# Substitutions at a nanobody interface with a KaiB domain protein

Target, a KaiB domain-containing protein from an Acidobacteriota bacterium: MLLRRILRLVHPRPAVGKTRIELVLYVSAASSHTATARRNCEALLARFDQRRVRFEVCDISRHPDRAESDGICFTPVLMKKRPLPRAYVIGDLSNTAALMDLLVSCGVDPLR

Starting nanobody: EVQLVESGGGLVQAGGSLRLSCVASGINFGLRHAAWYRQPPGNERDWVATIMIAAIVEADSVKGRFTVSRDNAKNTLYLQMNSLEPEDTATYYCWDPESRIWGQGTLVTVSS

Folding the sequences together gives this model.
């Protein structure tokens, strides 16, 4: 608290532009885990300020080139595309701790 | 052109109910995430609720009293507000994260 308060007084953050977090959930229509992954991911992301988060779902059967270029070997997987570096959360997100930590590390907190 | 139009606001006594509507044009709400925000007089906009394809989350201050839904045939997002309190007095806005468009807002006044 004290350090955060001191940094705010000495080096105030510019009012211009907070980083927009870009996330892609890769799924496959053939996967039995797709609905679970989407539900878990969306339930967590819905608590974040939608002015700060861009989220999309990509079906690899419809966009195989995109999955290949992004290094997607398994589904479901959530990729943080921005801010760099890229990060990945593999699985159906039944345990949301990794995604929560990732979002908080990008400077967003869940809304109450 | 993307437009969002809120309606259904008005004056209501504490304990009453209202249903707000957000009608969209230029986008398909059935394929998108959206959110409700509110701006109390003299304050900044506060998050109320997020509706995604597979999840809905409400702010703690309205949970159990407000319900978000959509009618894809009418391309309309709804906010059902029950057990209204004077603290719910605000201009209510819908937000489309993808286009970054707000509606014009609809005023809700809750009298004691």

The site centers on a target helix (Arg38 to Arg47) and the following loop and strand. The binder's CDR2 lies along the helix, while CDR1, CDR3 and framework aromatics meet the target's Asp49 to Phe55. Numbering is sequential along each chain.

All structures and binding changes are computational predictions, not laboratory measurements. Each step makes substitutions in the binder and is compared with the template, the best design so far.

## CDR2 and the CDR3 edge

Step 1, Thr50→Ala with Val57→Leu, is computed to be strongly unfavorable. In the template, Thr50 hydrogen-bonds to the backbone of target Ala46, and Val57 rests against target Ala46 and Arg47. The variant cannot be placed reliably. Losing the threonine hydroxyl is a plausible cause, although the larger leucine may contribute.

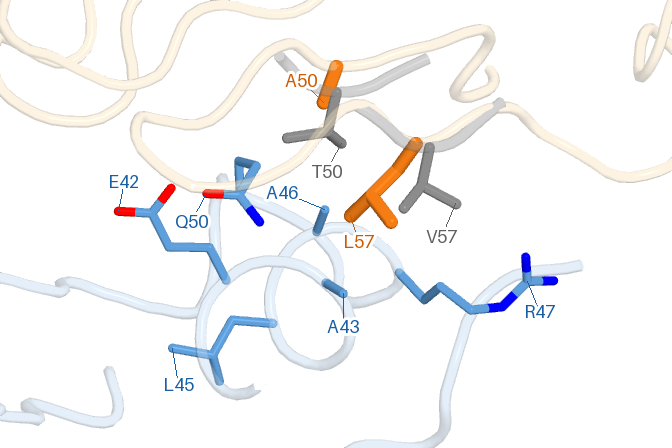
Thr50→Ala and Val57→Leu overlaid on the template, with old side chains gray, new ones orange and target residues, including Ala46, Arg47 and Gln50, blue. Each close-up shows one of several predicted models, with close polar atoms joined by dashes; some don't hold up in repeat predictions, and the text doesn't count them.

Step 2 combines Ile56→Ala and Glu98→Asp and is computed to be favorable, so both enter the template. Position 56 has no persistent target contact in either form, and Asp98 keeps the glutamate's salt bridge to target Arg54. These contacts leave the gain unexplained.

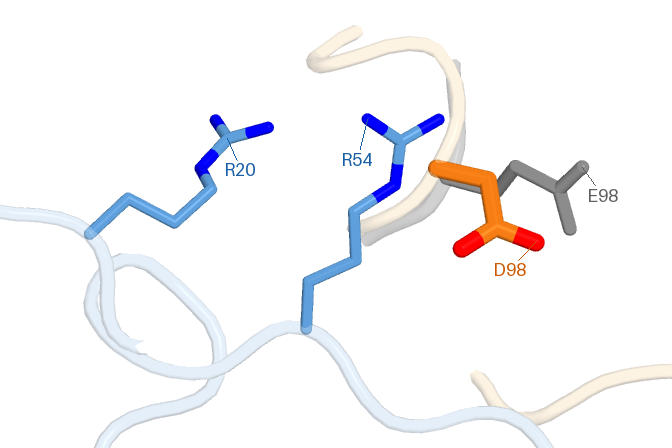
Glu98→Asp beside target Arg20 and Arg54.

For step 3, Thr50→Ile with Arg100→Gln, the computed result is strongly unfavorable. No dependable complex emerges. Glutamine removes a positive charge near target Arg20, but isoleucine, like alanine earlier, cannot hydrogen-bond to target Ala46. Suspicion again falls on the missing hydroxyl, though neither step isolates it.

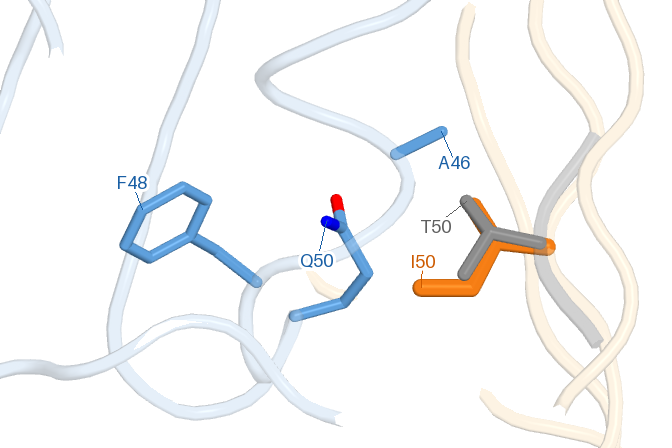
Thr50→Ile overlaid near target Ala46, Phe48 and Gln50.

Ile53→Arg and Pro97→Arg, in step 4, are computed to be highly unfavorable. The original residues lie against target Arg38 and Gln50, respectively, and the variant has no clear binding orientation. Repulsion between the added arginines and this arginine-rich surface may be responsible.

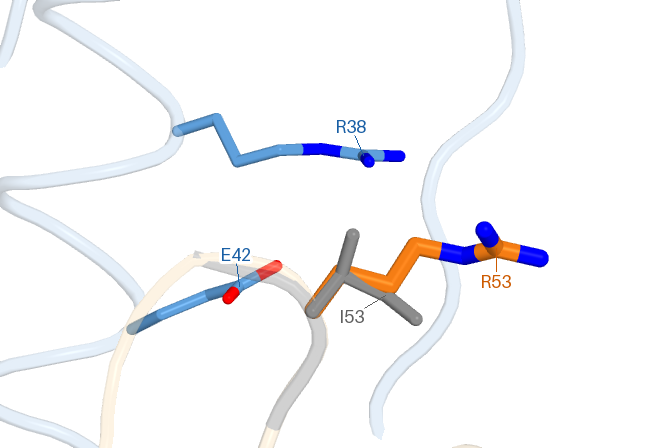
Ile53→Arg overlaid near target Arg38 and Glu42.

## The helix face and its flanks

Step 5 introduces Ala54→Leu and Val57→Ala, a pair computed to be favorable and carried forward. Leu54 retains contact with target Arg38 and Arg39, perhaps covering their aliphatic stems better, and keeps its backbone hydrogen bond to target Glu42. Ala57 still touches target Ala46 but releases Arg47, which gains a hydrogen bond to the backbone of binder Glu58. Either substitution could supply the benefit.

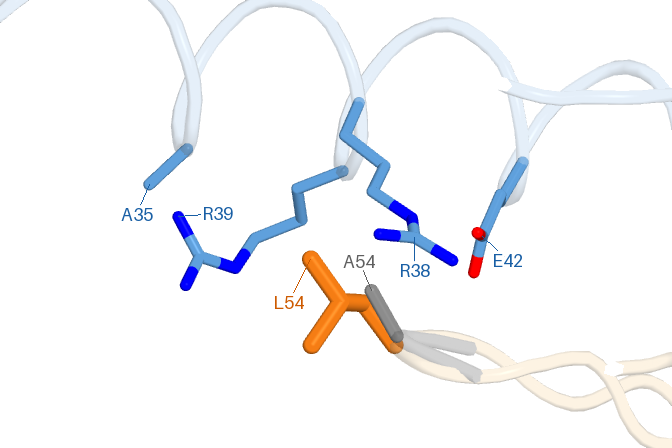
Ala54→Leu among target Ala35, Arg38, Arg39 and Glu42.

In step 6, His33→Met with Ala57→Glu is computed to be strongly unfavorable. Template His33 hydrogen-bonds to target Gln50 and touches Phe55, while Ala57 sits against target Ala46. The variant's placement is uncertain, but methionine would give up the polar contact, and glutamate may crowd the helix.

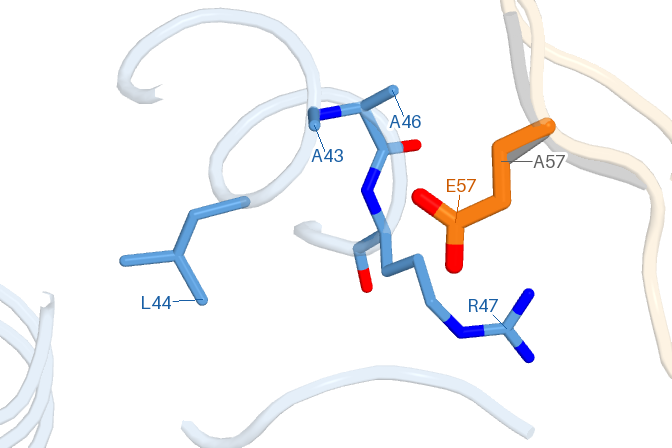
Ala57→Glu overlaid near target Ala43, Ala46 and Arg47.

Step 7, Ala55→Asn with Asp98→Trp, is computed to be unfavorable by a wide margin. Asn55 preserves the alanine's contacts with target Glu42 and Ala43. Trp98 lies against target Arg54 and Glu56 but cannot form the salt bridge, and binder Pro97 and Arg100 lose contact with target Arg20. This pattern suggests a cost in CDR3.

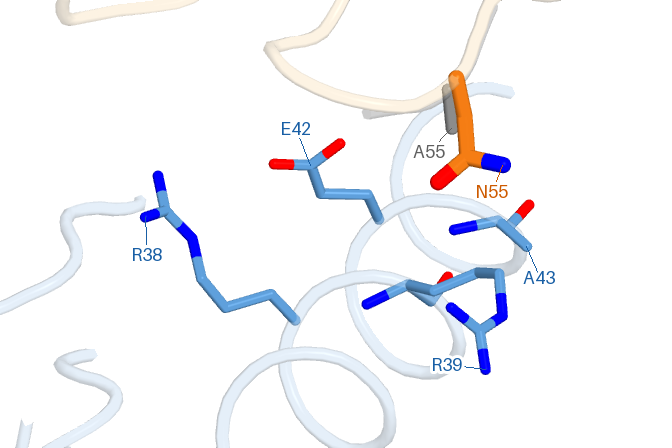
Ala55→Asn beside target Glu42 and Ala43.

Pairing His33→Met with Leu54→Asp in step 8 is computed to be highly unfavorable. Aspartate might seem suited to target Arg38 and Arg39, yet no reliable complex is predicted. It offers less nonpolar surface than leucine and would sit near target Glu42. Losing the hydrogen bond from binder His33 could also explain the result.

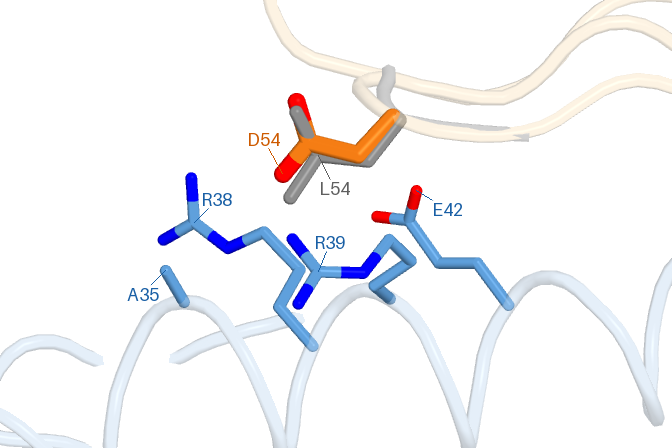
Leu54→Asp among target Arg38, Arg39 and Glu42.

Step 9 makes His33→Val and Leu54→Trp, with a strongly unfavorable computed outcome. The binder finds no well-defined position. Valine cannot reproduce the histidine's hydrogen bond to target Gln50, and tryptophan may be too bulky for the leucine's place against target Arg38 and Arg39.

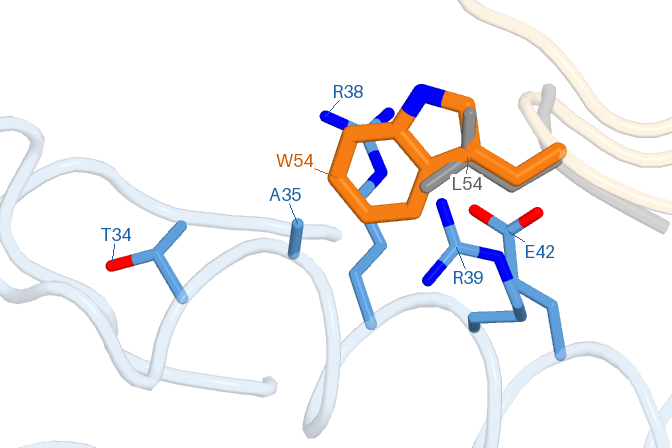
Leu54→Trp overlaid near target Ala35, Arg38, Arg39 and Glu42.

Ala55→Trp and Pro97→Lys, in step 10, are computed to be very unfavorable. Template Ala55 sits against target Glu42 and Ala43, while Pro97 touches target Gln50 and bonds through its backbone to Arg20. Without a dependable model of the variant, crowding at the helix and repulsion of the lysine remain conjectures.

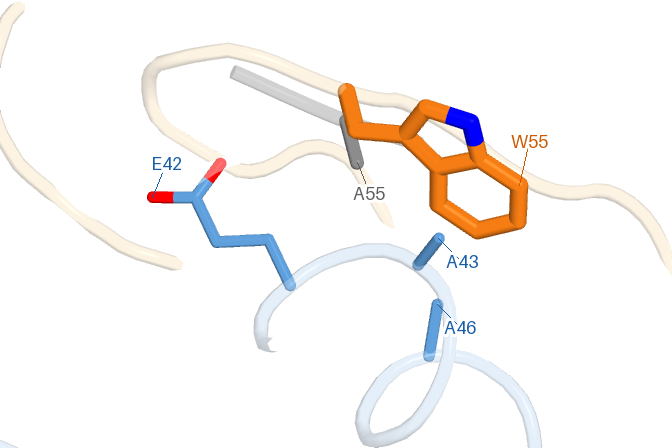
Ala55→Trp beside target Glu42, Ala43 and Ala46.

For Ala35→His with Ile53→His, step 11, the computed effect is strongly unfavorable. Binder Ala35 originally touches target Gln50, and Ile53 touches target Arg38; the new contacts cannot be assigned. An imidazole ring may not fit the space occupied by the alanine's methyl group.

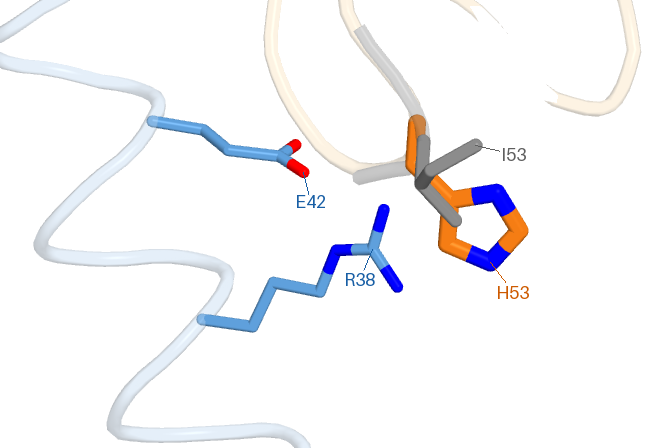
Ile53→His beside target Arg38 and Glu42.

## The CDR2 tip and CDR3

Step 12, Leu54→Pro with Pro97→Tyr, is computed to be highly unfavorable. No trustworthy arrangement results. Proline lacks an amide hydrogen, so position 54 presumably loses its backbone bond to target Glu42. Tyrosine also brings a large ring to where Pro97 meets target Gln50.

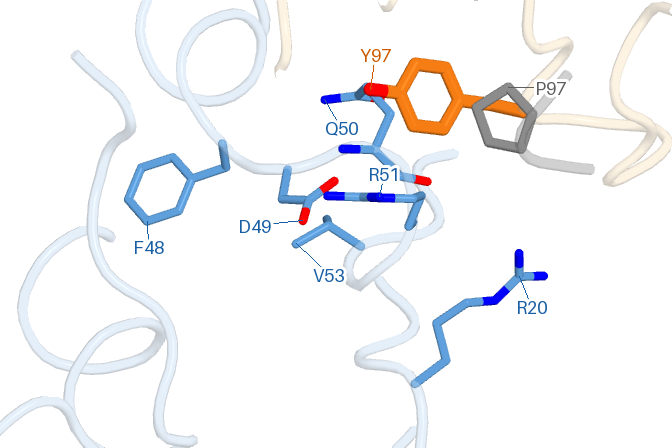
Pro97→Tyr overlaid near target Arg20, Gln50 and Arg51.

Glu58→Gln and Pro97→Val follow in step 13 and are computed to be unfavorable. The backbone hydrogen bonds from these positions to target Arg47 and Arg20, respectively, disappear. Val97 still touches target Gln50, but binder Tyr37 and Trp95 lose their bonds to its backbone, suggesting a shifted fit on the loop.

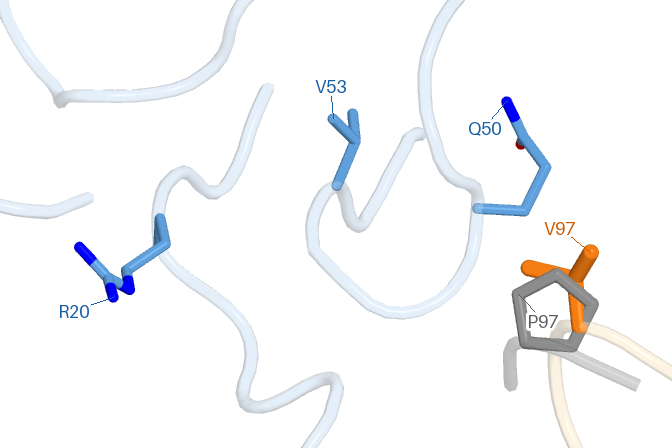
Pro97→Val beside target Arg20, Gln50 and Val53.

Step 14 combines Ile53→Gly with the reversion Asp98→Glu and is computed to be strongly unfavorable. Gly53 loses target Arg38 and only grazes Glu42, while neighboring Leu54 disengages from target Arg38 and Arg39. Glu98 scarcely reaches target Arg54. Glycine may make the CDR2 tip too flexible, although the lost salt bridge could matter too.

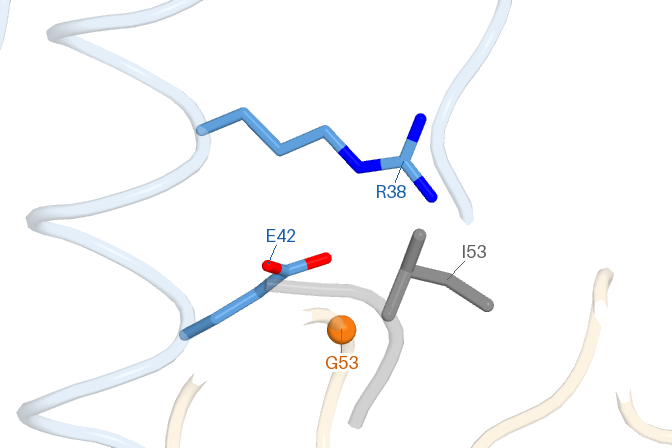
Ile53→Gly beside target Arg38 and Glu42.

In step 15, Ile53→Pro with Pro97→Ser is computed to be favorable, and both join the template. Their direct contacts actually diminish: the backbone bonds to target Glu42 and Arg20 go, leaving Pro53 brushing target Arg38 and Glu42, and Ser97 brushing target Gln50. Elsewhere, binder Met52 gains target Phe55 and binder Arg100 hydrogen-bonds to target Thr19, while binder Ala55 and Trp95 lose hydrogen bonds. Proline may stiffen the CDR2 tip usefully, but the contacts give no clear explanation.

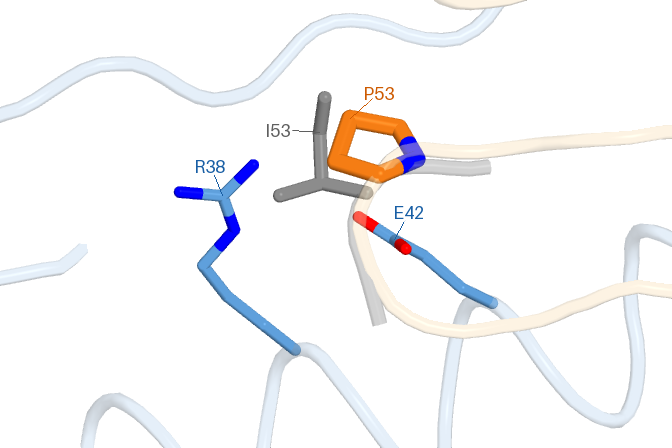
Ile53→Pro beside target Arg38 and Glu42.

## CDR1 and the target's basic patch

Step 16, Arg32→His with Arg100→Glu, is computed to be unfavorable. Position 32 has no lasting target contact either way. Glu100 forms salt bridges with target Arg20 and Arg54 but gives up the arginine's hydrogen bonds to target Gly17, Thr19 and Arg51. Binder His33 and Tyr37 also lose their bonds to target Gln50, and these losses may outweigh the better charge match.

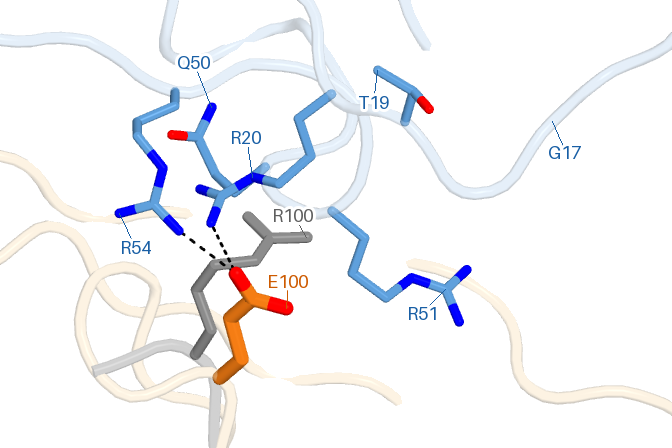
Arg100→Glu among target Gly17, Thr19, Arg20 and Arg54.

With His33→Asn accompanying Arg100→Glu, step 17 is computed to be roughly neutral, and the template stays. Asn33 trades target Gln50 for a hydrogen bond to the backbone of target Phe55. Glu100 forms a salt bridge with target Arg20, which also bonds to binder Ser97. The new polar contacts appear to offset those lost.

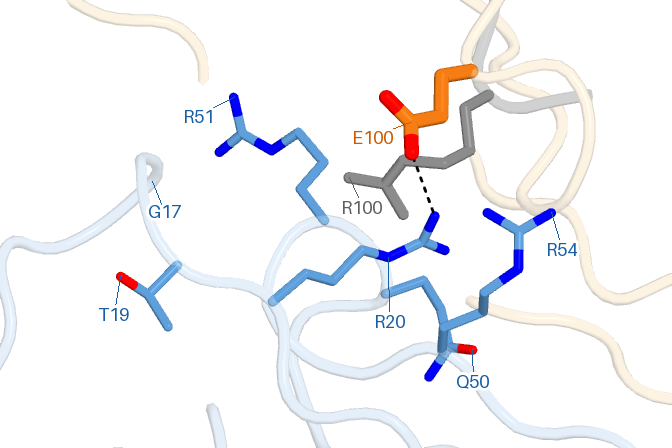
Arg100→Glu among target Thr19, Arg20, Arg51 and Arg54.

Step 18 pairs Phe29→Ile with His33→Asn; the computed effect is about neutral, and neither is retained. Position 29 makes no consistent target contact. Asn33 again bonds to the backbone of target Phe55, and binder Asp98 regains its salt bridge with target Arg54, while binder Tyr37 and Arg100 lose bonds to target Gln50 and Thr19, respectively.

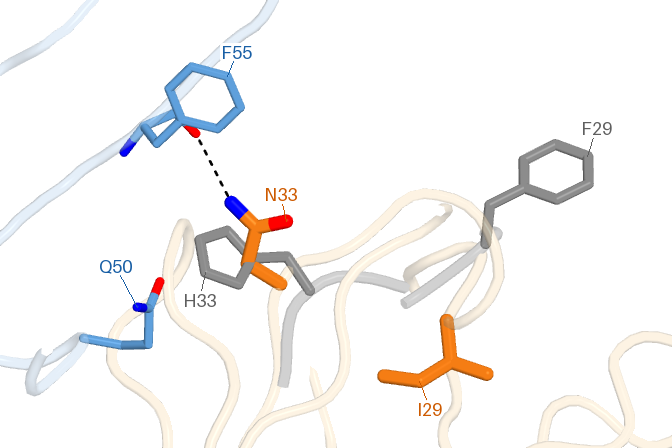
His33→Asn and Phe29→Ile with target Gln50 and Phe55.

## The whole interface

The best design comes from step 15 and is predicted to bind far better than the start. It carries Ile53→Pro, Ala54→Leu, Ile56→Ala, Val57→Ala, Pro97→Ser and Glu98→Asp.

Final sequence: EVQLVESGGGLVQAGGSLRLSCVASGINFGLRHAAWYRQPPGNERDWVATIMPLAAAEADSVKGRFTVSRDNAKNTLYLQMNSLEPEDTATYYCWDSDSRIWGQGTLVTVSS

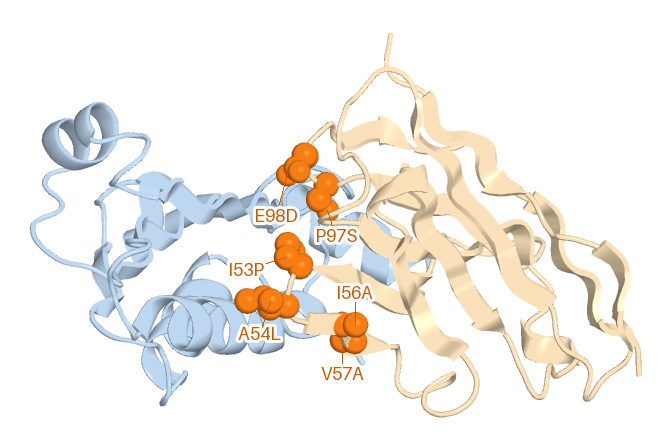
The final complex, with the target pale blue, the binder pale orange and side chains that differ from the start as orange spheres.

Because substitutions come in pairs, preferences at single positions are inferences. Along the target helix, the predictions favor a compact, largely nonpolar CDR2: a hydroxyl at 50 for the target Ala46 backbone, methionine at 52, proline at 53, leucine at 54 against the arginine stems, and alanines at 55 and 57. Around the target's loop and strand, they favor a hydrogen-bonding histidine or asparagine at 33, a small serine or proline at 97, and aspartate at 98. Arg100 supplies hydrogen bonds despite its positive surroundings.

Unvaried binder residues carry much of the remaining modelled interface. Tyr37, Trp95 and Trp102 surround target Arg51, while Trp47 and Asp60 engage target Arg47 and Arg112.

The predictions disfavor designs that remove the hydroxyl at 50, make 33 nonpolar, put glycine or arginine at 53, or enlarge 35, 55, 57 or 97. Although the site is rich in arginine, no step that adds an acidic residue improves the prediction, so close fit and preserved hydrogen bonds appear to be better guides than charge alone.